# Fitting a nanobody to the helices of FliJ

Let's begin with a phenylalanine. It sat on a helix of FliJ, a flagellar export protein from Polynucleobacter, amid glutamines and glutamates, and the starting nanobody gathered CDR1 and CDR2 around its ring. No binding was measured: every structure and outcome here came from computational prediction.

The target: MSQSSLQAMRLLLKMAQHDLDLAAERLAKAHRTTNEAKQQKEQLLFYKQEYVLQNAVRMSQGMTVVDLQNFQSFLKNIDTAIQSQDRAIEQYHAISHQQMLHWQASQAKKRKYEILIEKNEKQARLLALKQDQKLMDEFSTTQFLLAPQPFH

The starting nanobody: QVQLVESGGGSAQPGGSLRLSCAVSGSISNNRVIGWFRQAPGKQRELVARIISSGGLRNYADSVKGRFTISRDNGWNTVYLQSNSLKPEDSAVYYCNVFTLDGDDFVFSSYWGQGTQVTVSS

In silico complex, binder last:
Amino acid sequence: MSQSSLQAMRLLLKMAQHDLDLAAERLAKAHRTTNEAKQQKEQLLFYKQEYVLQNAVRMSQGMTVVDLQNFQSFLKNIDTAIQSQDRAIEQYHAISHQQMLHWQASQAKKRKYEILIEKNEKQARLLALKQDQKLMDEFSTTQFLLAPQPFH
Amino acid sequence: QVQLVESGGGSAQPGGSLRLSCAVSGSISNNRVIGWFRQAPGKQRELVARIISSGGLRNYADSVKGRFTISRDNGWNTVYLQSNSLKPEDSAVYYCNVFTLDGDDFVFSSYWGQGTQVTVSS
């Protein structure tokens, strides 16, 4: 019974470890997705910076109305892409938070089974120590009772 | 389709130099950002340096300013990273990246190379 219970707890710990490994991978993936989105936003900002600088040079040299309209339209589209990226980053942060909470729950579940196994093993060791002491006491008593008594 | 092939990685001593190259092939628009990123084990991929094709504006991570220089050939077939005064913390896989915004659709695309290992002995 106690051995069968311990084997069941060790199986549950193995399953909890597997769940924790999966949660860790999902959290790592969520962090990578967030970082990639941030890097793409930085690339869009860098792209925008260059187009603003080019427009400033062109304005000092003269631009047609069509050129200005095309530049402003293109700049608006870059700003729209940046805004879309900001919204994606916010969503990815929320997903990362959910994955972190799930990871923490998986870690707590694993720890629960670790504690139960530790308690079971501690009690088994204490029982084994009591039985060893009882056998030693019985051995000593048996030796004393079997020894011949001298007269007087 | 854009293909990127990095080369020039390897081992270096602290204070040494390496020159990384990124061969760019395929059809690429005039307006693109080309750069180098790096990823050390257990860390997030981070920007090292980038250059924009239309005007030559350059941007460097604070950790490499004054030590690394990004450049390119005249035809934008090759982009280089000259990496001087190397430190052990520069050890990472270095990736070439091309980022472009397609003007007709305003869809951005990001292309990555396979990476090249840089190892700086401690």
């Amino acid at each position: 019974m106690s051995q069968s219970s311990l084997q069941a707890m060790r199986l549950l710990l193995k399953m909890a470890q597997h769940d924790l490994d999966l949660a860790a991978e999902r959290l790592a993936k969520a962090h990578r997705t967030t970082n990639e989105a941030k890097q793409q936003k930085e690339q869009l900002l860098f792209y925008k910076q260059e187009y603003v600088l080019q427009n400033a040079v062109r304005m000092s040299q003269g631009m047609t109305v069509v050129d200005l309209q095309n530049f402003q339209s293109f700049l608006k589209n870059i700003d729209t892409a940046i805004q879309s990226q900001d919204r994606a980053i916010e969503q990815y942060h929320a997903i990362s938070h959910q994955q972190m909470l799930h990871w923490q729950a998986s870690q707590a579940k694993k720890r629960k089974y670790e504690i139960l196994i530790e308690k079971n093993e501690k009690q088994a060791r204490l029982l084994a120590l009591k039985q060893d002491q009882k056998l030693m006491d019985e051995f000593s008593t048996t030796q004393f009772l079997l020894a011949p008594q001298p007269f007087h | 389709q854009v293909q990127l092939v990095e080369s020039g990685g390897g081992s270096a001593q602290p204070g040494g130099s390496l020159r990384l190259s990124c061969a760019v092939s395929g059809s690429i628009s005039n307006n693109r950002v080309i750069g180098w990123f790096r990823q050390a084990p257990g860390k997030q991929r981070e920007l090292v340096a980038r250059i924009i094709s239309s005007g030559g504006l350059r941007n460097y991570a604070d950790s490499v300013k004054g030590r690394f220089t990004i450049s390119r050939d005249n035809g934008w077939n090759t982009v280089y990273l000259q990496s001087n005064s190397l430190k052990p913390e520069d050890s990472a896989v270095y990736y070439c990246n091309v980022f472009t915004l397609d003007g007709d659709d305003f869809v951005f695309s990001s292309y990555w190379g396979q990476g090249t290992q840089v190892t700086v002995s401690s």

Numbering runs sequentially along each chain, without an antibody scheme. Our phenylalanine was target F46. Each design made one swap in the incumbent, the best binder so far, and was compared with it.

## L57I

We start in CDR2, where binder L57 lay against target F46, Q49, E50 and L53. With isoleucine there, computed binding went down, and the complex could not be placed reliably. Isoleucine branches closer to the backbone, so shape may have mattered as well as greasiness.

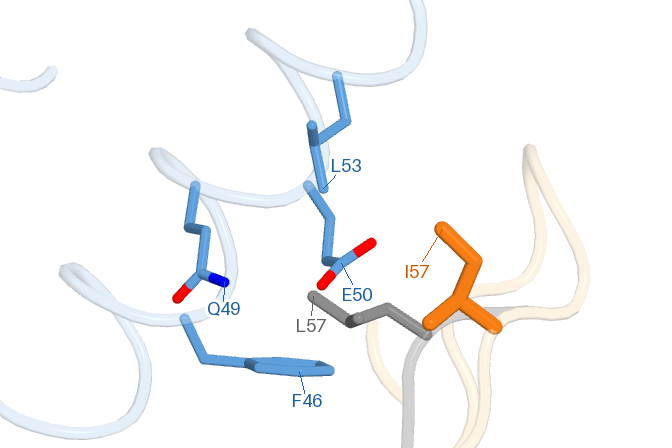
L57I beside target F46, Q49, E50 and L53, with the old side chain gray, the new one orange and target residues blue. Only one of the repeated predictions is pictured each time, with dashes for its possible hydrogen bonds; only those that persist from model to model count as bonds in the text.

## L57R

The same leucine, on the same patch, next became arginine. This design ranked lower and yielded no dependable structure. Perhaps a long, charged chain was a poor substitute for compact packing.

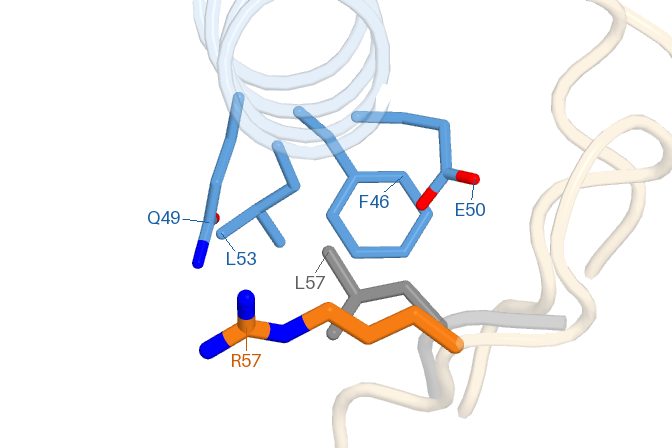
L57R laid onto the earlier pose, with target F46, Q49, E50 and L53.

## F108S

Over in CDR3, binder F108 rested on target Q40 and L44. Serine was predicted to destabilize the complex. The binding geometry became uncertain, but so small a residue would presumably leave that surface uncovered.

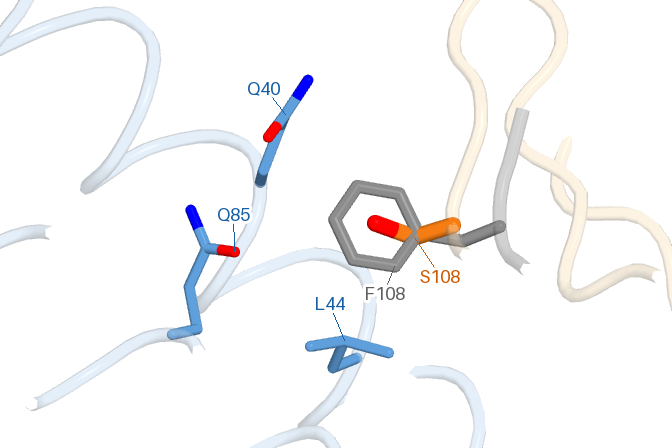
F108S near target Q40, L44 and Q85.

## N97H

Binder N97, also in CDR3, hydrogen-bonded to target Q43. Histidine was expected to hurt, and no clear arrangement emerged. Its ring can form hydrogen bonds too, but may not have fitted where the smaller amide did.

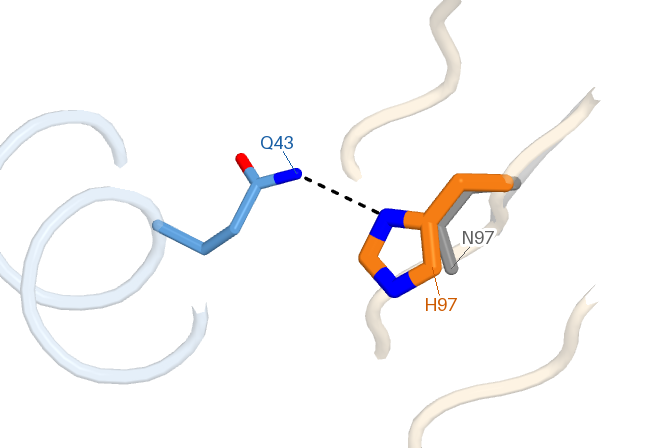
N97H with target Q43.

## R50E

Target Q43 also had a hydrogen bond with binder R50, a CDR2 residue that leaned on target F46. With glutamate, the modelled interaction got much weaker. There was no trustworthy structure to inspect, though the swap shortened the side chain and put negative charge near target E42, a plausible source of repulsion.

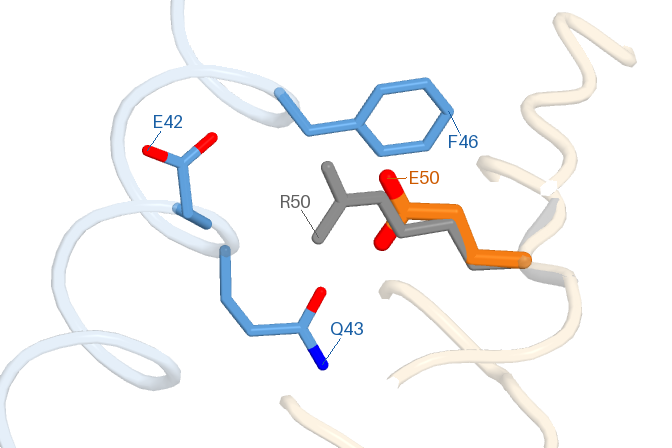
R50E laid onto the earlier pose, with target E42, Q43 and F46.

## F99Y

Binder F99 in CDR3 packed against target Q43 and L44. Tyrosine adds only a hydroxyl, yet computed binding fell sharply, leaving the docking unresolved. My guess is that the hydroxyl lacked room or a polar partner.

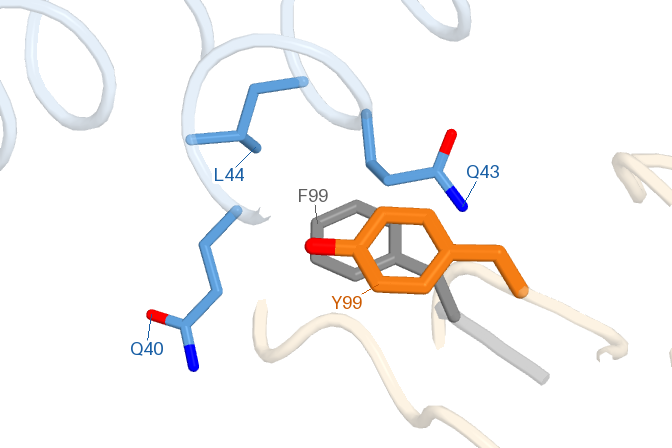
F99Y among target Q40, Q43 and L44.

## G56R

Back in CDR2, binder G56 only grazed target E50. Arginine was predicted to stabilize the complex, and this design became the incumbent. R56 formed a salt bridge with E50, while binder S54 gained a hydrogen bond to that glutamate and lost its backbone bond to target Q54. The charge pair may have contributed, but so may simply replacing a flexible glycine.

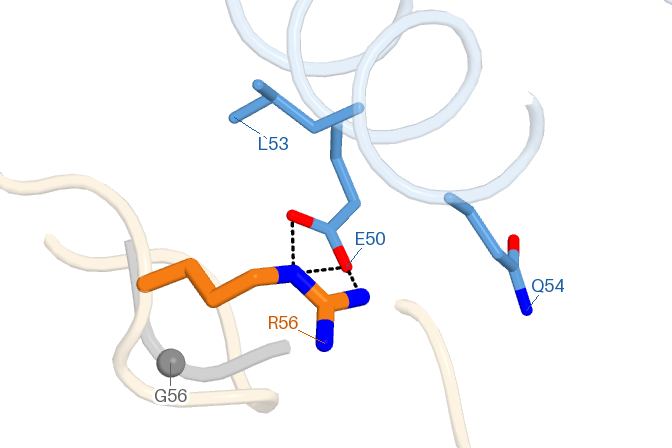
G56R with target E50, L53 and Q54.

## G103E

Another glycine, binder G103 in CDR3, had no lasting contact with FliJ. Glutamate ranked higher, so the incumbent now carried G56R+G103E. E103 hydrogen-bonded to target Y47 and packed against Y47 and F74. Nearby packing shifted too, with binder L101 moving from target F74 to Y47 and binder F106 reaching target I78. Glutamate probably suited this spot because its carboxylate could meet the tyrosine while its carbon stem lay against the rings.

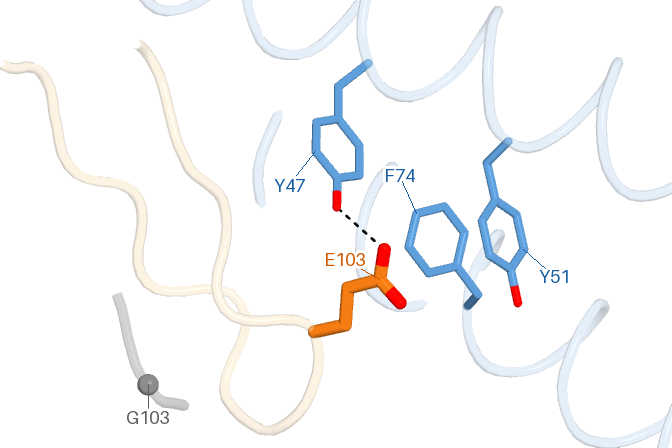
G103E with target Y47, Y51 and F74, the old binder laid onto the new pose.

## F106L

Binder F106, further along CDR3, now covered target F74, N77 and I78. Leucine made the modelled interaction weaker. It kept only N77, and binder E103 stopped packing on target Y47. Apparently leucine was too small to span the hydrophobic patch.

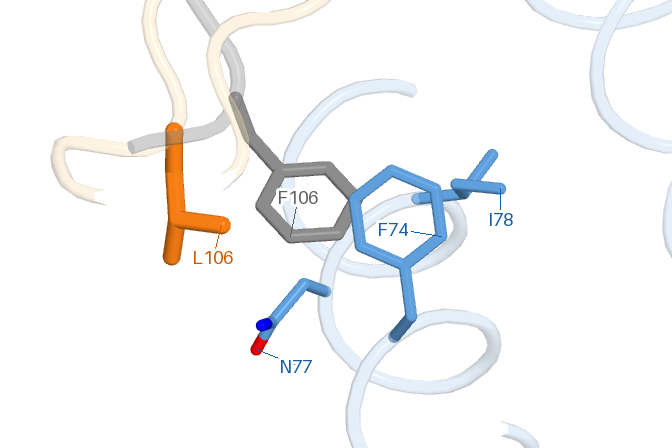
F106L beside target F74, N77 and I78.

## F106H

What about histidine in place of that ring on target F74, N77 and I78? Computed binding went down. H106 touched and hydrogen-bonded to N77 but let go of F74 and I78, and binder E103 lost its hold on target Y47. Both swaps suggested that the position needed a large, nonpolar face.

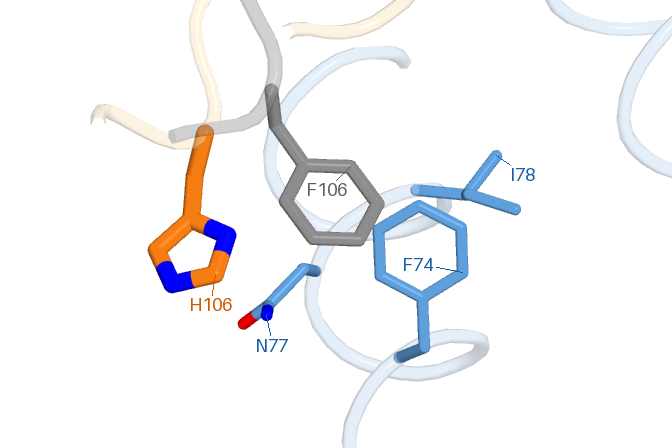
F106H beside target F74, N77 and I78.

## R56S

Now we return to binder R56, which lay along target E50 and formed a salt bridge with it. Serine left computed binding about level, and the incumbent kept arginine. S56 scarcely reached E50, but binder I52 regained packing on target F46 and Y47, and binder S54 recovered its backbone bond to target Q54. So the salt bridge looked dispensable: either those contacts compensated, or losing the glycine had been what counted.

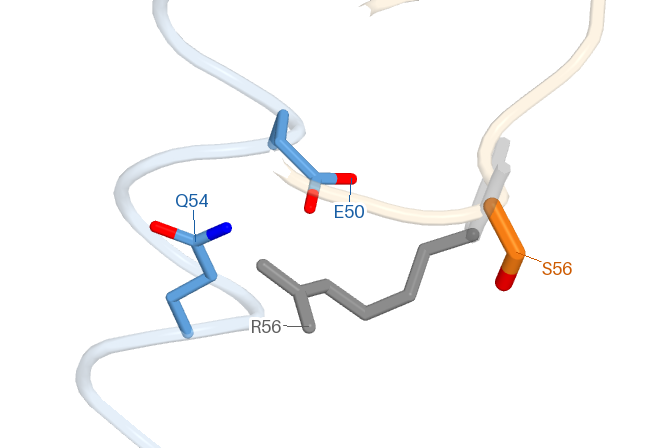
R56S near target E50 and Q54.

## I52L

In the incumbent, binder I52 of CDR2 packed on target E50. Leucine was expected to hurt. It kept E50 and added target F46, but packing disappeared between binder Q44 and target R32, and between binder E103 and target Y47. The altered branching may have nudged the whole nanobody.

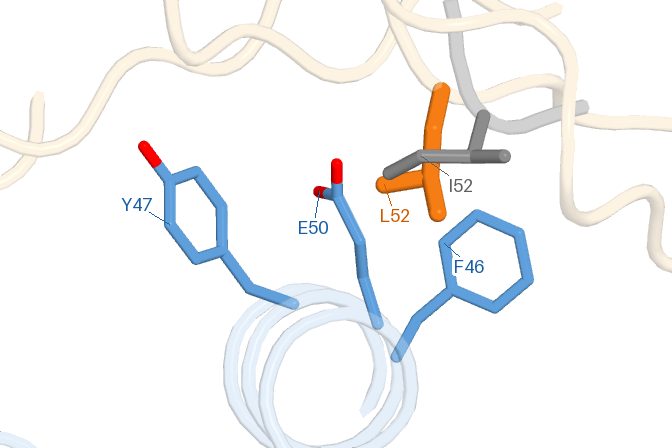
I52L with target F46, Y47 and E50.

## R58Y

Binder R58 in CDR2 merely brushed target F46. Tyrosine ranked about the same and was not kept. It made equally little contact, although binder R50 lost its packing on target E42. This side chain probably sat too far out to matter much.

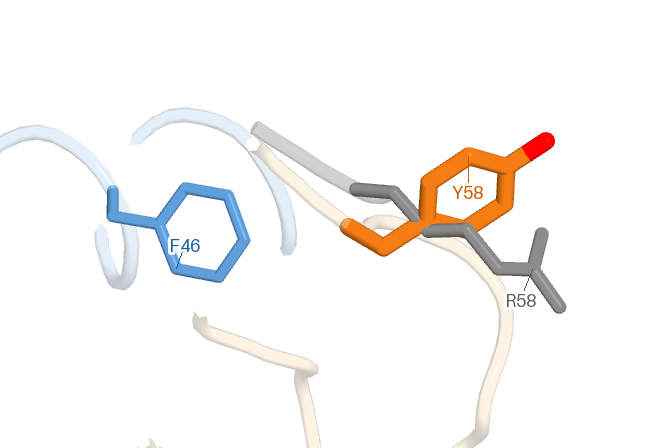
R58Y near target F46.

## N59W

Next door, binder N59 packed directly against target F46. Tryptophan was predicted to destabilize the complex. Despite its size, it hardly met F46. Binder R50 gained a salt bridge with target E42, and framework Q44 a hydrogen bond to target N35. However, Q44 lost its packing on target R32 and N35, and framework R45 lost its backbone bond to N35. The bulky ring may have shifted how the binder sat.

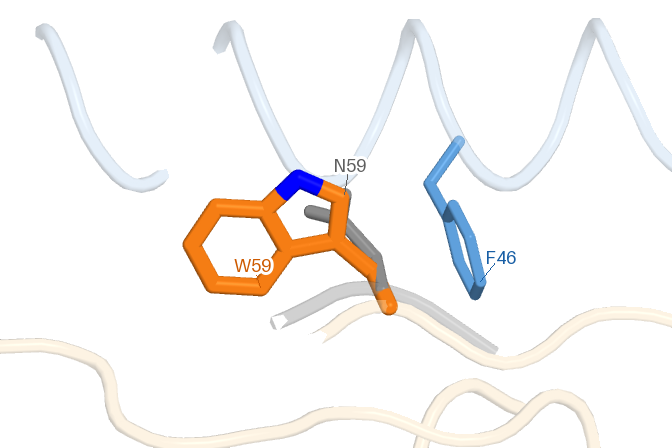
N59W near target F46.

## R50E on G56R+G103E

In this background, binder R50 packed on target E42 and F46 and hydrogen-bonded to Q43. With glutamate, the design ranked far lower and had no credible binding geometry. As before, lost reach and repulsion from E42 were plausible causes.

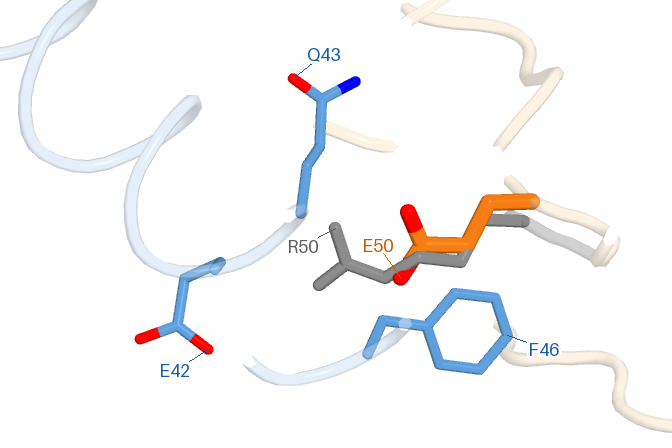
R50E with target E42, Q43 and F46.

## L57R on G56R+G103E

Binder L57 still covered target F46, Q49, E50 and L53. With arginine, the modelled interaction got weaker, though this time we had a structure to examine. R57 packed on and hydrogen-bonded to F46 and Q49, reaching F46 through its backbone, and formed a salt bridge with E50. But it left L53, and binder S54 and R56 both lost E50. The new bonds seemed to come at the expense of existing ones and of leucine's fit.

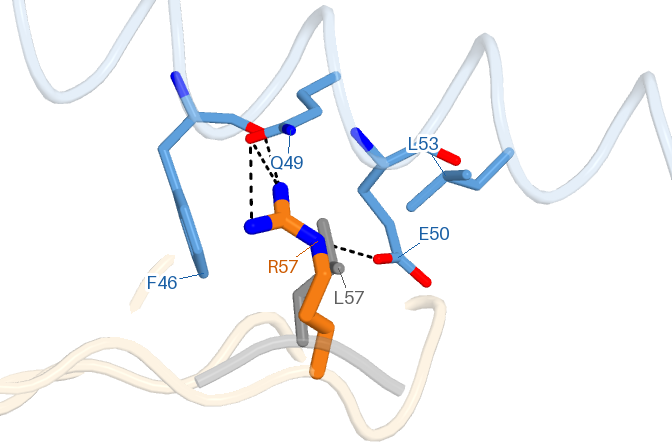
L57R with target F46, Q49, E50 and L53.

## What FliJ asked of a binder

The best design overall was G56R+G103E. It ranked far higher than the start, with a moderately confident predicted interface.

Its sequence: QVQLVESGGGSAQPGGSLRLSCAVSGSISNNRVIGWFRQAPGKQRELVARIISSGRLRNYADSVKGRFTISRDNGWNTVYLQSNSLKPEDSAVYYCNVFTLDEDDFVFSSYWGQGTQVTVSS

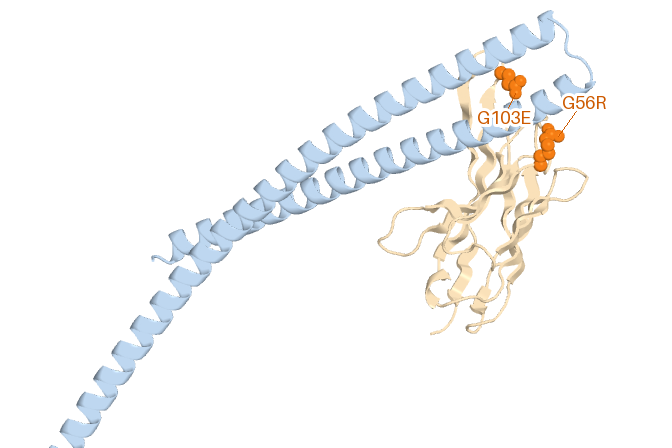
The final complex, with the target pale blue, the binder pale orange and the changed side chains as orange spheres.

So what should you take away? The predictions favored a nonpolar framework of contacts: binder L57 across target F46 and L53, F99 and F108 against target L44, and F106 over target F74 and I78. Among these, they favored binder R50 and N97 as hydrogen-bond partners for target Q43, with I52 and a compact N59 completing the CDR2 fit.

The predicted gains came from replacing loop glycines. Glutamate at binder 103 engaged target Y47 and F74, while position 56 accepted arginine or serine about equally. Binder 58 tolerated tyrosine.

Above all, the predictions argued against negative charge at binder 50 and an added hydroxyl at 99. They also disfavored shrinking the rings at 106 and 108, adding bulk at 59 or 97, exchanging leucine and isoleucine at 52 or 57, and trading leucine's packing at 57 for polar bonds.